# Designing a minibinder against a thioesterase domain-containing protein

The target is a thioesterase domain-containing protein from Bacillota.

Target sequence: MDAHWLEYIRRKFTDTPFFRFLGTTVVDLTVGGAVLSLPVTGDLLNTYGTCHGGVLAALADMSMGIALRTLKVRVVTVELAVNYLQPVFPGTTLAASGRAVYQGHRLIMAETEIKCAGDLVAKGKGTFIVTGPDSEEPDRGPGAPGEHDAEQNSSSTRNPGA

Starting binder sequence: DEITEAEIRDAFREALSDFDGLDVDAAVAAVLYLSKEYGGDLEAGAKSAFGDDYRRIFDRFRRALRRLRR

Predicted starting complex, target first:
């Protein structure tokens, strides 16, 4: 049941290009929740030598978006807000815990807390729009041209959170 | 004649007043975003956004909007 879906979500995101680029991994999944891990390497730093705010924002968005994907929906990010509470230094590892906090029909709001060694370093919240149901079946089978391409491209989002 | 975005926001602020975890500005943005799928129909956008909460929210919204436009 839910365990099968959660394992599918874990596999789906483990080696996606953006996860690999940032070095992000999925630590834990629950229905409506996700915990991600991200080691802070030298490539992720701002000019002052701490973790770039854009990296923290990406981690916040991903943790919330993946939490929502456990609900068997496809989502896009409409708004993302992050509060930065402490600097984050290289050689440490971030843990982001995202969860759904309001679920309408196509409007979902989520929150996330990002910690380093147990200390809260950032908080995030986001507003997401459901673009459709999700499933394990391939988005496109061999089939009608156009519809196949259009449907996959029409999920093109300004910020594809998960 | 035409409803302004400011009037929509003010009416939704009242309609959503008892939803503690719901950011009003984000909710308005989502309703406006979704309404574009229905030719600008705000009621359809709100139904799409809120689902089961829709009837309560949009009834309050219409009442608030009438007060603001008097």
């Amino acid at each position: 049941m839910d365990a099968h879906w959660l394992e599918y979500i874990r596999r789906k995101f483990t080696d996606t290009p953006f996860f690999r680029f940032l070095g992000t991994t999925v630590v834990d999944l629950t229905v409506g929740g996700a915990v991600l891990s991200l080691p802070v390497t030298g490539d992720l730093l701002n000019t002052y030598g701490t973790c770039h705010g854009g990296v923290l924002a990406a981690l916040a968005d991903m943790s919330m978006g993946i939490a929502l994907r456990t609900l068997k929906v496809r989502v896009v990010t409409v708004e993302l807000a992050v509060n930065y509470l402490q600097p984050v230094f290289p050689g440490t590892t971030l843990a982001a815990s995202g969860r759904a906090v309001y679920q309408g029909h196509r409007l979902i709001m989520a929150e996330t807390e990002i910690k380093c060694a147990g200390d809260l370093v950032a908080k995030g919240k986001g507003t997401f729009i459901v673009t459709g149901p999700d499933s394990e079946e391939p988005d496109r089978g061999p089939g009608a041209p156009g519809e196949h391409d259009a449907e996959q491209n029409s999920s093109s989002t300004r910020n594809p959170g998960a | 004649d035409e409803i302004t975005e400011a009037e929509i926001r003010d009416a939704f602020r009242e309609a959503l007043s008892d939803f503690d975890g719901l950011d009003v500005d984000a909710a308005v943005a989502a309703v406006l975003y979704l309404s574009k799928e229905y030719g600008g129909d705000l009621e359809a956008g709100a139904k799409s956004a809120f689902g089961d909460d829709y009837r309560r929210i949009f009834d309050r919204f219409r009442r608030a909007l009438r007060r603001l436009r008097r």

All structures and binding effects described here are computed, and none is measured.

## Helix 2 and the loop before it

If the binder takes on Leu34 to Ala and Lys47 to Arg, its engagement with the target will likely be impaired. In the starting design, our template, Leu34 in helix 2 rests against target Arg106 and Ile129, while Lys47 in helix 3 only grazes target His105. The mutant cannot be placed reliably on the target. Lost hydrophobic packing at position 34 is a plausible cause, though the two substitutions are not separated.

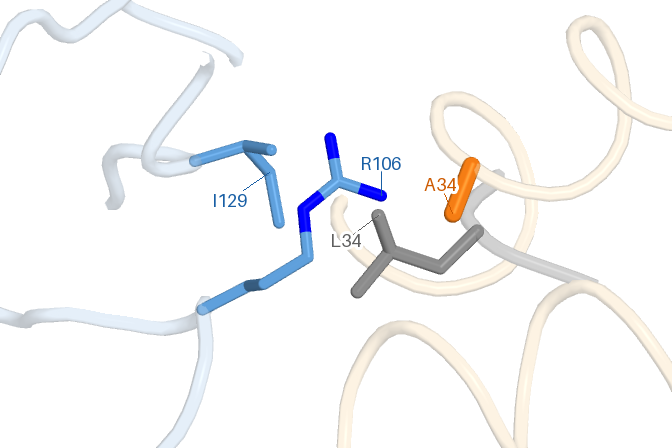
Binder Leu34 to Ala near target Arg106 and Ile129, with the old side chain gray, the new one orange and target residues blue. Throughout, dashed lines are the polar contacts of just the one model drawn; the text goes by what most predictions agree on, which may be fewer bonds.

As a result of Asp23 to Gln and Leu34 to Ala, predicted affinity decreases. The binder's loop residue Asp23 lies against target Met109 and forms a salt bridge with target Lys125, which neutral glutamine cannot do. Again no dependable binding mode emerges. Both mutants shorten Leu34, which casts suspicion on that substitution without isolating it.

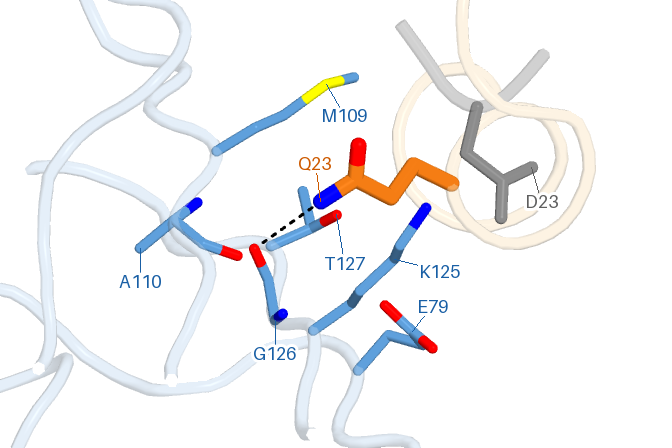
Binder Asp23 to Gln, with target residues including Glu79, Met109 and Lys125.

If Tyr33 to Leu is tested, it should come out ahead of the template. The binder's tyrosine, in helix 2, packs against target Ile129, whereas leucine makes only light contact there. The contacts do not explain the gain, although a smaller side chain may let the helix settle more comfortably. This mutant becomes the template.

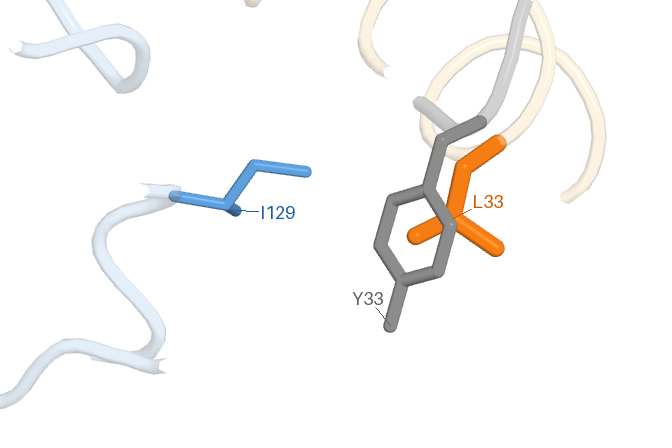
Binder Tyr33 to Leu beside target Ile129.

Modelled binding under Ala26 to Ile is severely impaired. The binder's alanine, in helix 2, sits against the target's strand residues Glu79 and Thr127, and with isoleucine no convincing complex forms. A bulky, β-branched side chain probably cannot fit where the helix runs so close to the sheet.

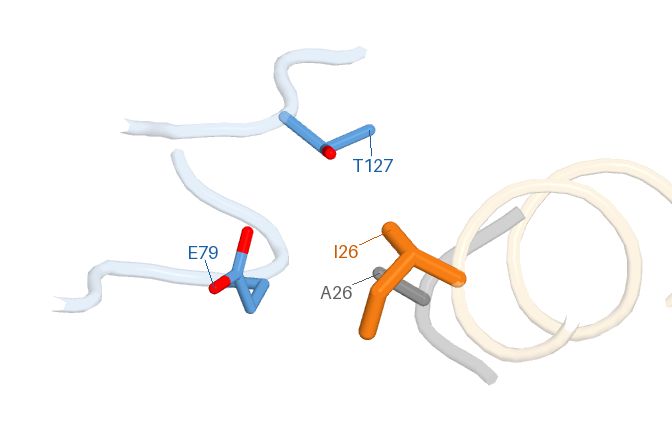
Binder Ala26 to Ile, with target Glu79 and Thr127.

It would seem that Asp23 to Ser leaves predicted affinity about where it was. In this template, binder Asp23 lies near the like charge of target Glu79, and serine replaces that pairing with a hydrogen bond. Binder Ala30 gains packing with target Leu107, and binder Leu33 with target Val78 and Ile129, but binder Phe50 loses its contact with Leu107. These changes may roughly cancel, and the template keeps Asp23.

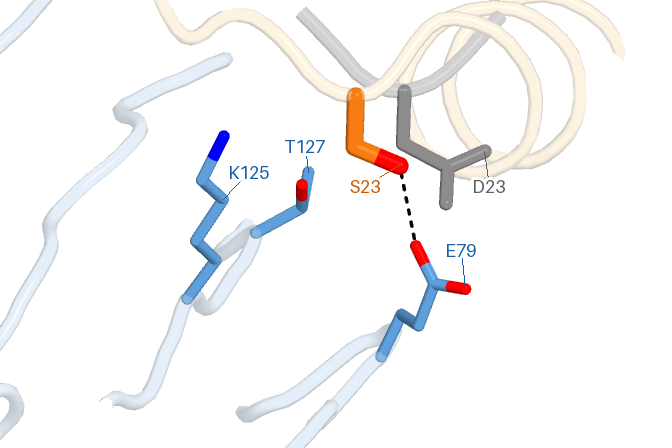
Binder Asp23 to Ser, with target Glu79, Lys125 and Thr127.

For the mutant combining Ala26 to Ile with Glu37 to Lys, computed affinity declines sharply. It has no reliable placement, and it alters both the binder's snug fit against target Glu79 and Thr127 and the salt bridge from binder Glu37 to target Arg106. Since Ile26 alone is already very damaging, we learn little about Lys37.

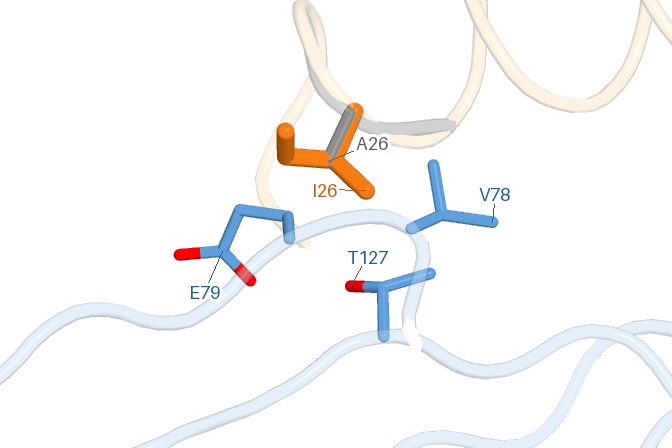
Binder Ala26 to Ile, overlaid on the template's pose, with target Val78, Glu79 and Thr127.

If the binder takes on Ala26 to Asp and Tyr38 to Phe, its engagement with the target will likely be enhanced. Binder Asp26 trades alanine's packing for a position near target Glu79, which would normally be repulsive, and helix 2 residue 38 has no stable target contact in either form. Meanwhile binder Asp23 is no longer close to Glu79, and binder Ala30 meets target Leu107. A small shift of the helix may be responsible, but neither substitution can be credited alone. Both enter the template.

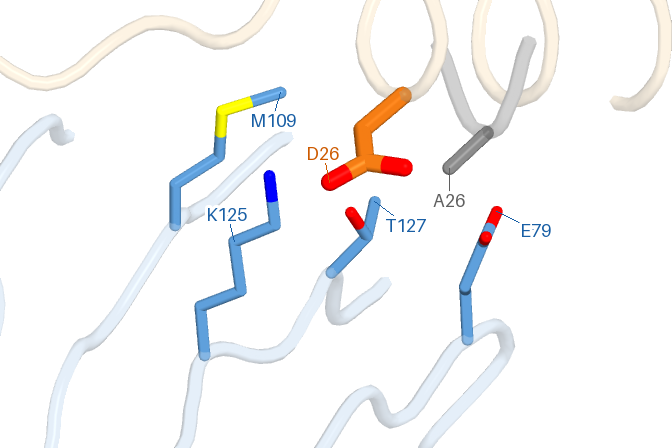
Binder Ala26 to Asp, with target Glu79, Met109, Lys125 and Thr127.

## The borders of the hydrophobic surface

As a result of Asp20 to Phe and Leu33 to Met, predicted affinity decreases steeply. Binder Asp20, in the loop, brushes target Val101, and phenylalanine finds no lasting partner. Binder Met33 packs against target Val78, where leucine lightly touches both Val78 and Ile129, and binder Phe19 loses its packing with target Tyr102. An unpartnered aromatic ring may unsettle the loop, but these modest contact changes do not account well for so large a drop.

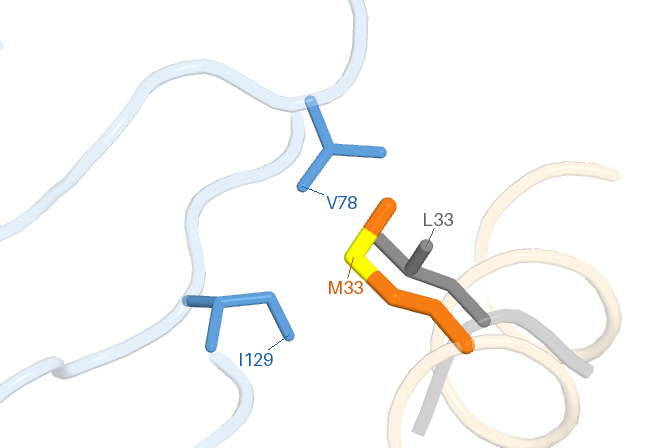
Binder Leu33 to Met, with target Val78 and Ile129.

If Glu37 to Lys is tested alone, it should come out far behind the template. The binder's glutamate, in helix 2, pairs with Arg106 in a target loop, and with lysine the binding mode becomes uncertain. The likely reason is that a salt bridge is removed and a positive charge is brought toward the arginine.

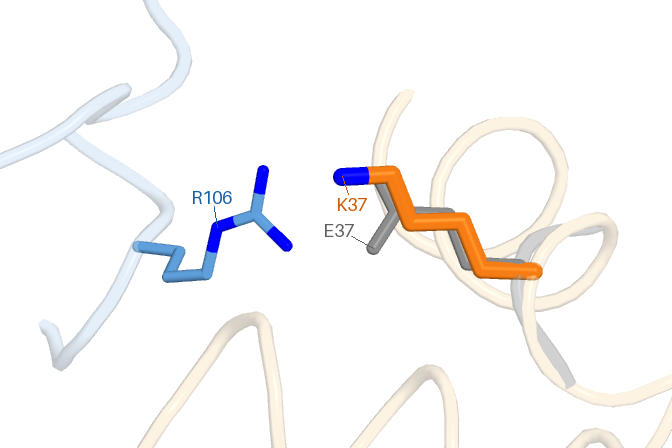
Binder Glu37 to Lys, overlaid on the template's pose, with target Arg106.

Modelled binding under Glu2 to Pro and Asp26 to Gly is improved. Binder position 2, near the N terminus, has no persistent target contact before or after. Binder Gly26 replaces the acid beside target Glu79 with a hydrogen bond from its own backbone, and binder Ala30 now reaches target Ile129. There are apparent costs: binder Asp23 and Asp25 come near Glu79, and binder Phe19 loses its contact with target Tyr102. Glycine plausibly lets the helix approach the sheet more closely, although a contribution from proline cannot be excluded. The template adopts both.

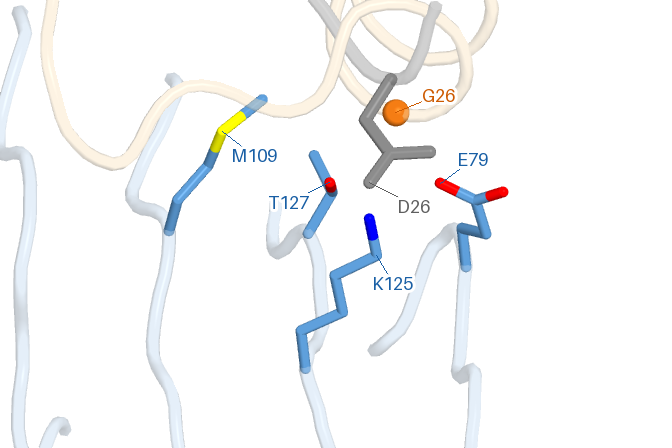
Binder Asp26 to Gly, with target Glu79, Met109, Lys125 and Thr127.

It would seem that Ala27 to Glu with Glu37 to Met leaves predicted affinity much lower. Binder Ala27, in helix 2, lies just within reach of target Leu107, Met109 and Thr127, a largely nonpolar setting that should suit a carboxylate poorly. Binder Met37 cannot make the salt bridge to target Arg106. Either could explain why the mutant finds no trustworthy binding mode.

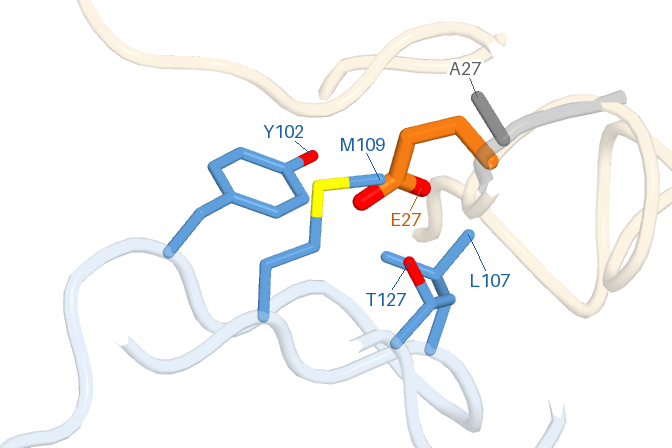
Binder Ala27 to Glu, overlaid on the template's pose, with target Tyr102, Leu107, Met109 and Thr127.

For the Val31 to Ile mutant, computed affinity declines. Neither side chain at this helix 2 position holds a contact with the target, yet binder Asp53 in helix 4 stops packing against target Tyr102. The effect is presumably indirect, with the extra carbon perhaps altering how the binder's helices fit together.

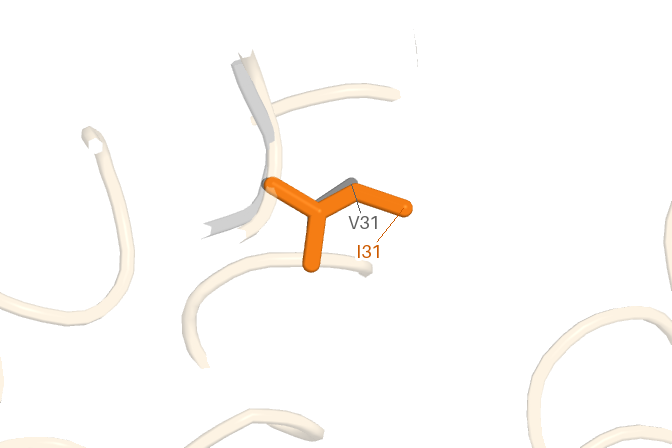
Binder Val31 to Ile, with no target residue close enough to be drawn.

## Around the target's His105 loop

If the binder takes on Lys36 to Arg and Ser48 to Ala, its engagement with the target will likely be preserved. Binder residue 36, in helix 2, has no regular partner on the target in either form. Binder residue 48, in helix 3, keeps its main-chain hydrogen bond to the main chain of target Arg106. Binder Phe19 regains target Tyr102 without clear benefit, and the template is unchanged.

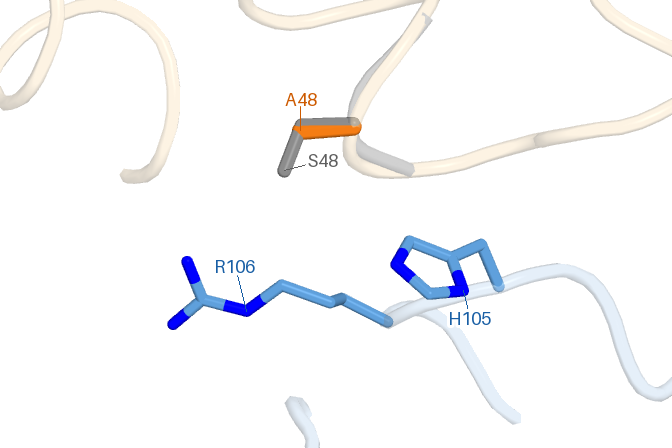
Binder Ser48 to Ala, with target His105 and Arg106.

As a result of Ser48 to Ala alone, predicted affinity holds about level. The binder's bond to target Arg106 joins two backbones and survives, so the serine hydroxyl appears dispensable. The template retains Ser48.

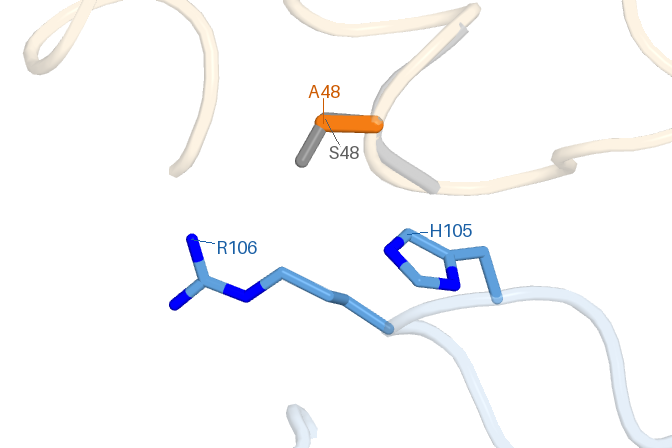
Binder Ser48 to Ala as a single substitution, beside target His105 and Arg106.

If Leu33 to Phe and Ala49 to Ile are tested together, they should come out far behind the template. Binder Leu33 now packs against target Ile129. Binder Ala49, in helix 3, makes backbone hydrogen bonds with target His105, Arg106 and Leu107 and also nestles against Leu107. The mutant cannot be positioned with confidence. Crowding at position 49 could break those short-range bonds, though the larger ring at position 33 may contribute.

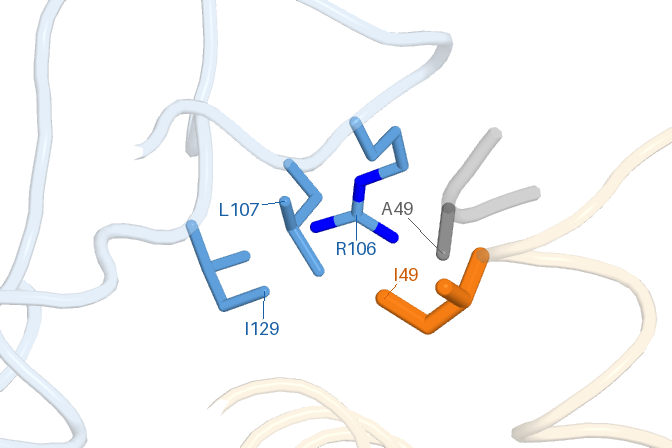
Binder Ala49 to Ile, with target Arg106, Leu107 and Ile129.

Modelled binding under Ser48 to Ala and Asp53 to Arg is impaired. Binder Ala48 keeps the backbone bond to target Arg106 and is neutral by itself, which points to position 53. There the binder's aspartate both hydrogen bonds to target Tyr102 and packs against it, while arginine keeps neither contact. A short acceptor seems better matched to this tyrosine than a long cation.

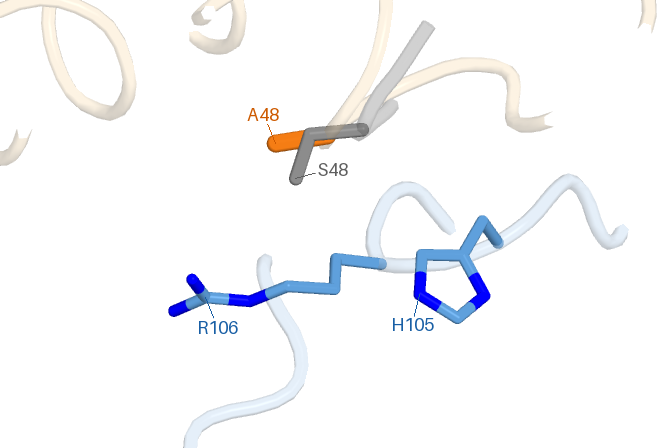
Binder Ser48 to Ala from the double mutant, with target His105 and Arg106.

It would seem that Asp23 to Gln with Ser48 to Ala leaves predicted affinity lower. Binder Ala48 again keeps its backbone bond, so position 23 is the probable cause. Glutamine retains packing with target Met109 and Lys125, avoids the like charge of target Glu79 and hydrogen bonds to the backbone of target Ala110, while binder Phe19 returns to target Tyr102. These gains apparently fail to repay the lost salt bridge to Lys125. Serine was tolerated in an earlier template, however, so side-chain length or context may matter as well as charge.

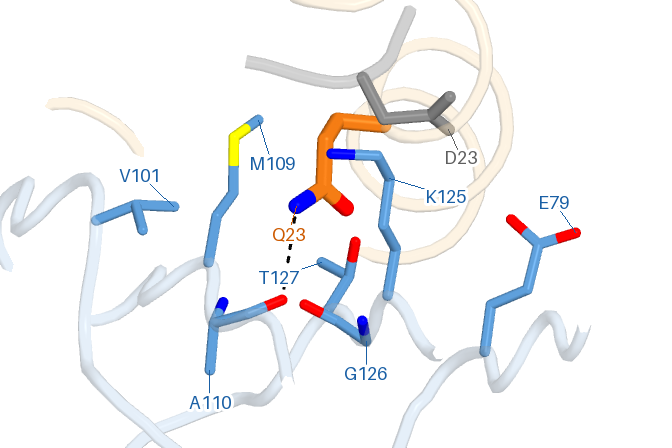
Binder Asp23 to Gln, with target residues including Glu79, Met109, Ala110 and Lys125.

For the mutant with Lys36 to Arg and Ala49 to Gln, computed affinity declines greatly. No reliable complex remains. Binder Arg36 was tolerated alongside Ala48, so the likelier cause is glutamine replacing the alanine that fits against target His105, Arg106 and Leu107. Both a polar and a hydrophobic enlargement of position 49 accompany large losses, suggesting that size is the constraint.

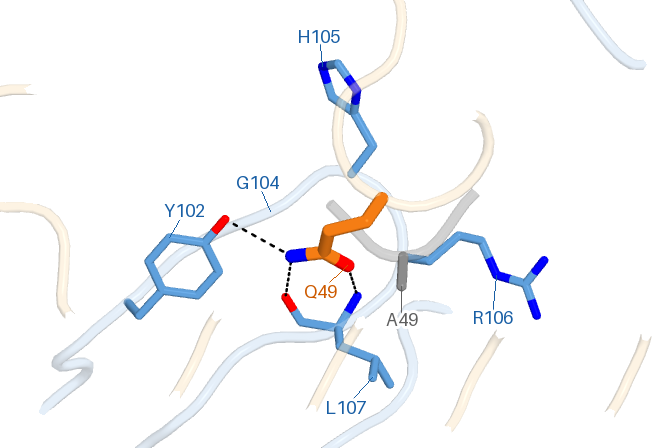
Binder Ala49 to Gln, with target Tyr102, Gly104, His105, Arg106 and Leu107.

## What this target wants from a binder

The best design carries Glu2 to Pro, Ala26 to Gly, Tyr33 to Leu and Tyr38 to Phe. It is predicted to bind far better than the starting design, with a confidently modelled interface.

Final binder sequence: DPITEAEIRDAFREALSDFDGLDVDGAVAAVLLLSKEFGGDLEAGAKSAFGDDYRRIFDRFRRALRRLRR

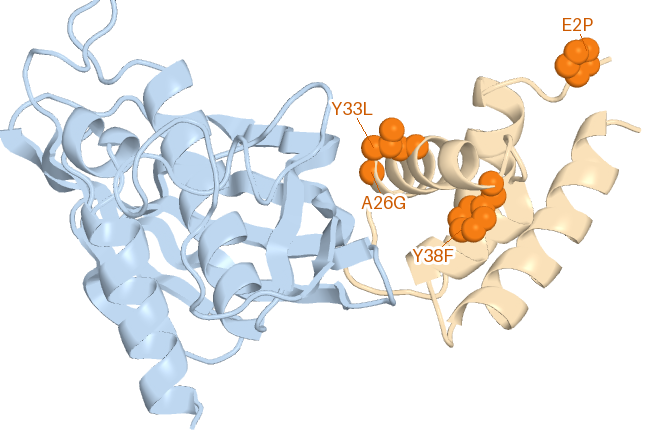
The whole final complex, with the target pale blue, the binder pale orange and the side chains that differ from the start as orange spheres.

The predictions favor small residues where the binder comes closest to the target. Gly26 offers its backbone to target Glu79, and Ala49 allows backbone bonding with target His105 to Leu107. Neighboring binder position 48 also bonds through its backbone and accepts serine or alanine.

They also favor nonpolar cover for the target's sheet. Binder Leu22 and Phe50 lie against target Tyr102 and extend to Met109 and Leu107, respectively, while binder Ala30, Leu33 and Leu34 gather around target Ile129. Leucine is preferred to tyrosine at position 33.

Around this surface, the models favor acidic side chains with specific partners: binder Glu37 with target Arg106, binder Asp53 with target Tyr102 and, less strictly, binder Asp23 with target Lys125.

The clearest things to avoid are isoleucine at binder position 26, charge reversal at 37 or 53, and enlargement of Ala49. Glutamine at 23 and isoleucine at 31 are also disfavored. Shortening Leu34, charging position 27 and introducing Phe20, Met33 or Phe33 are suspect, though each appears only in combination with another substitution.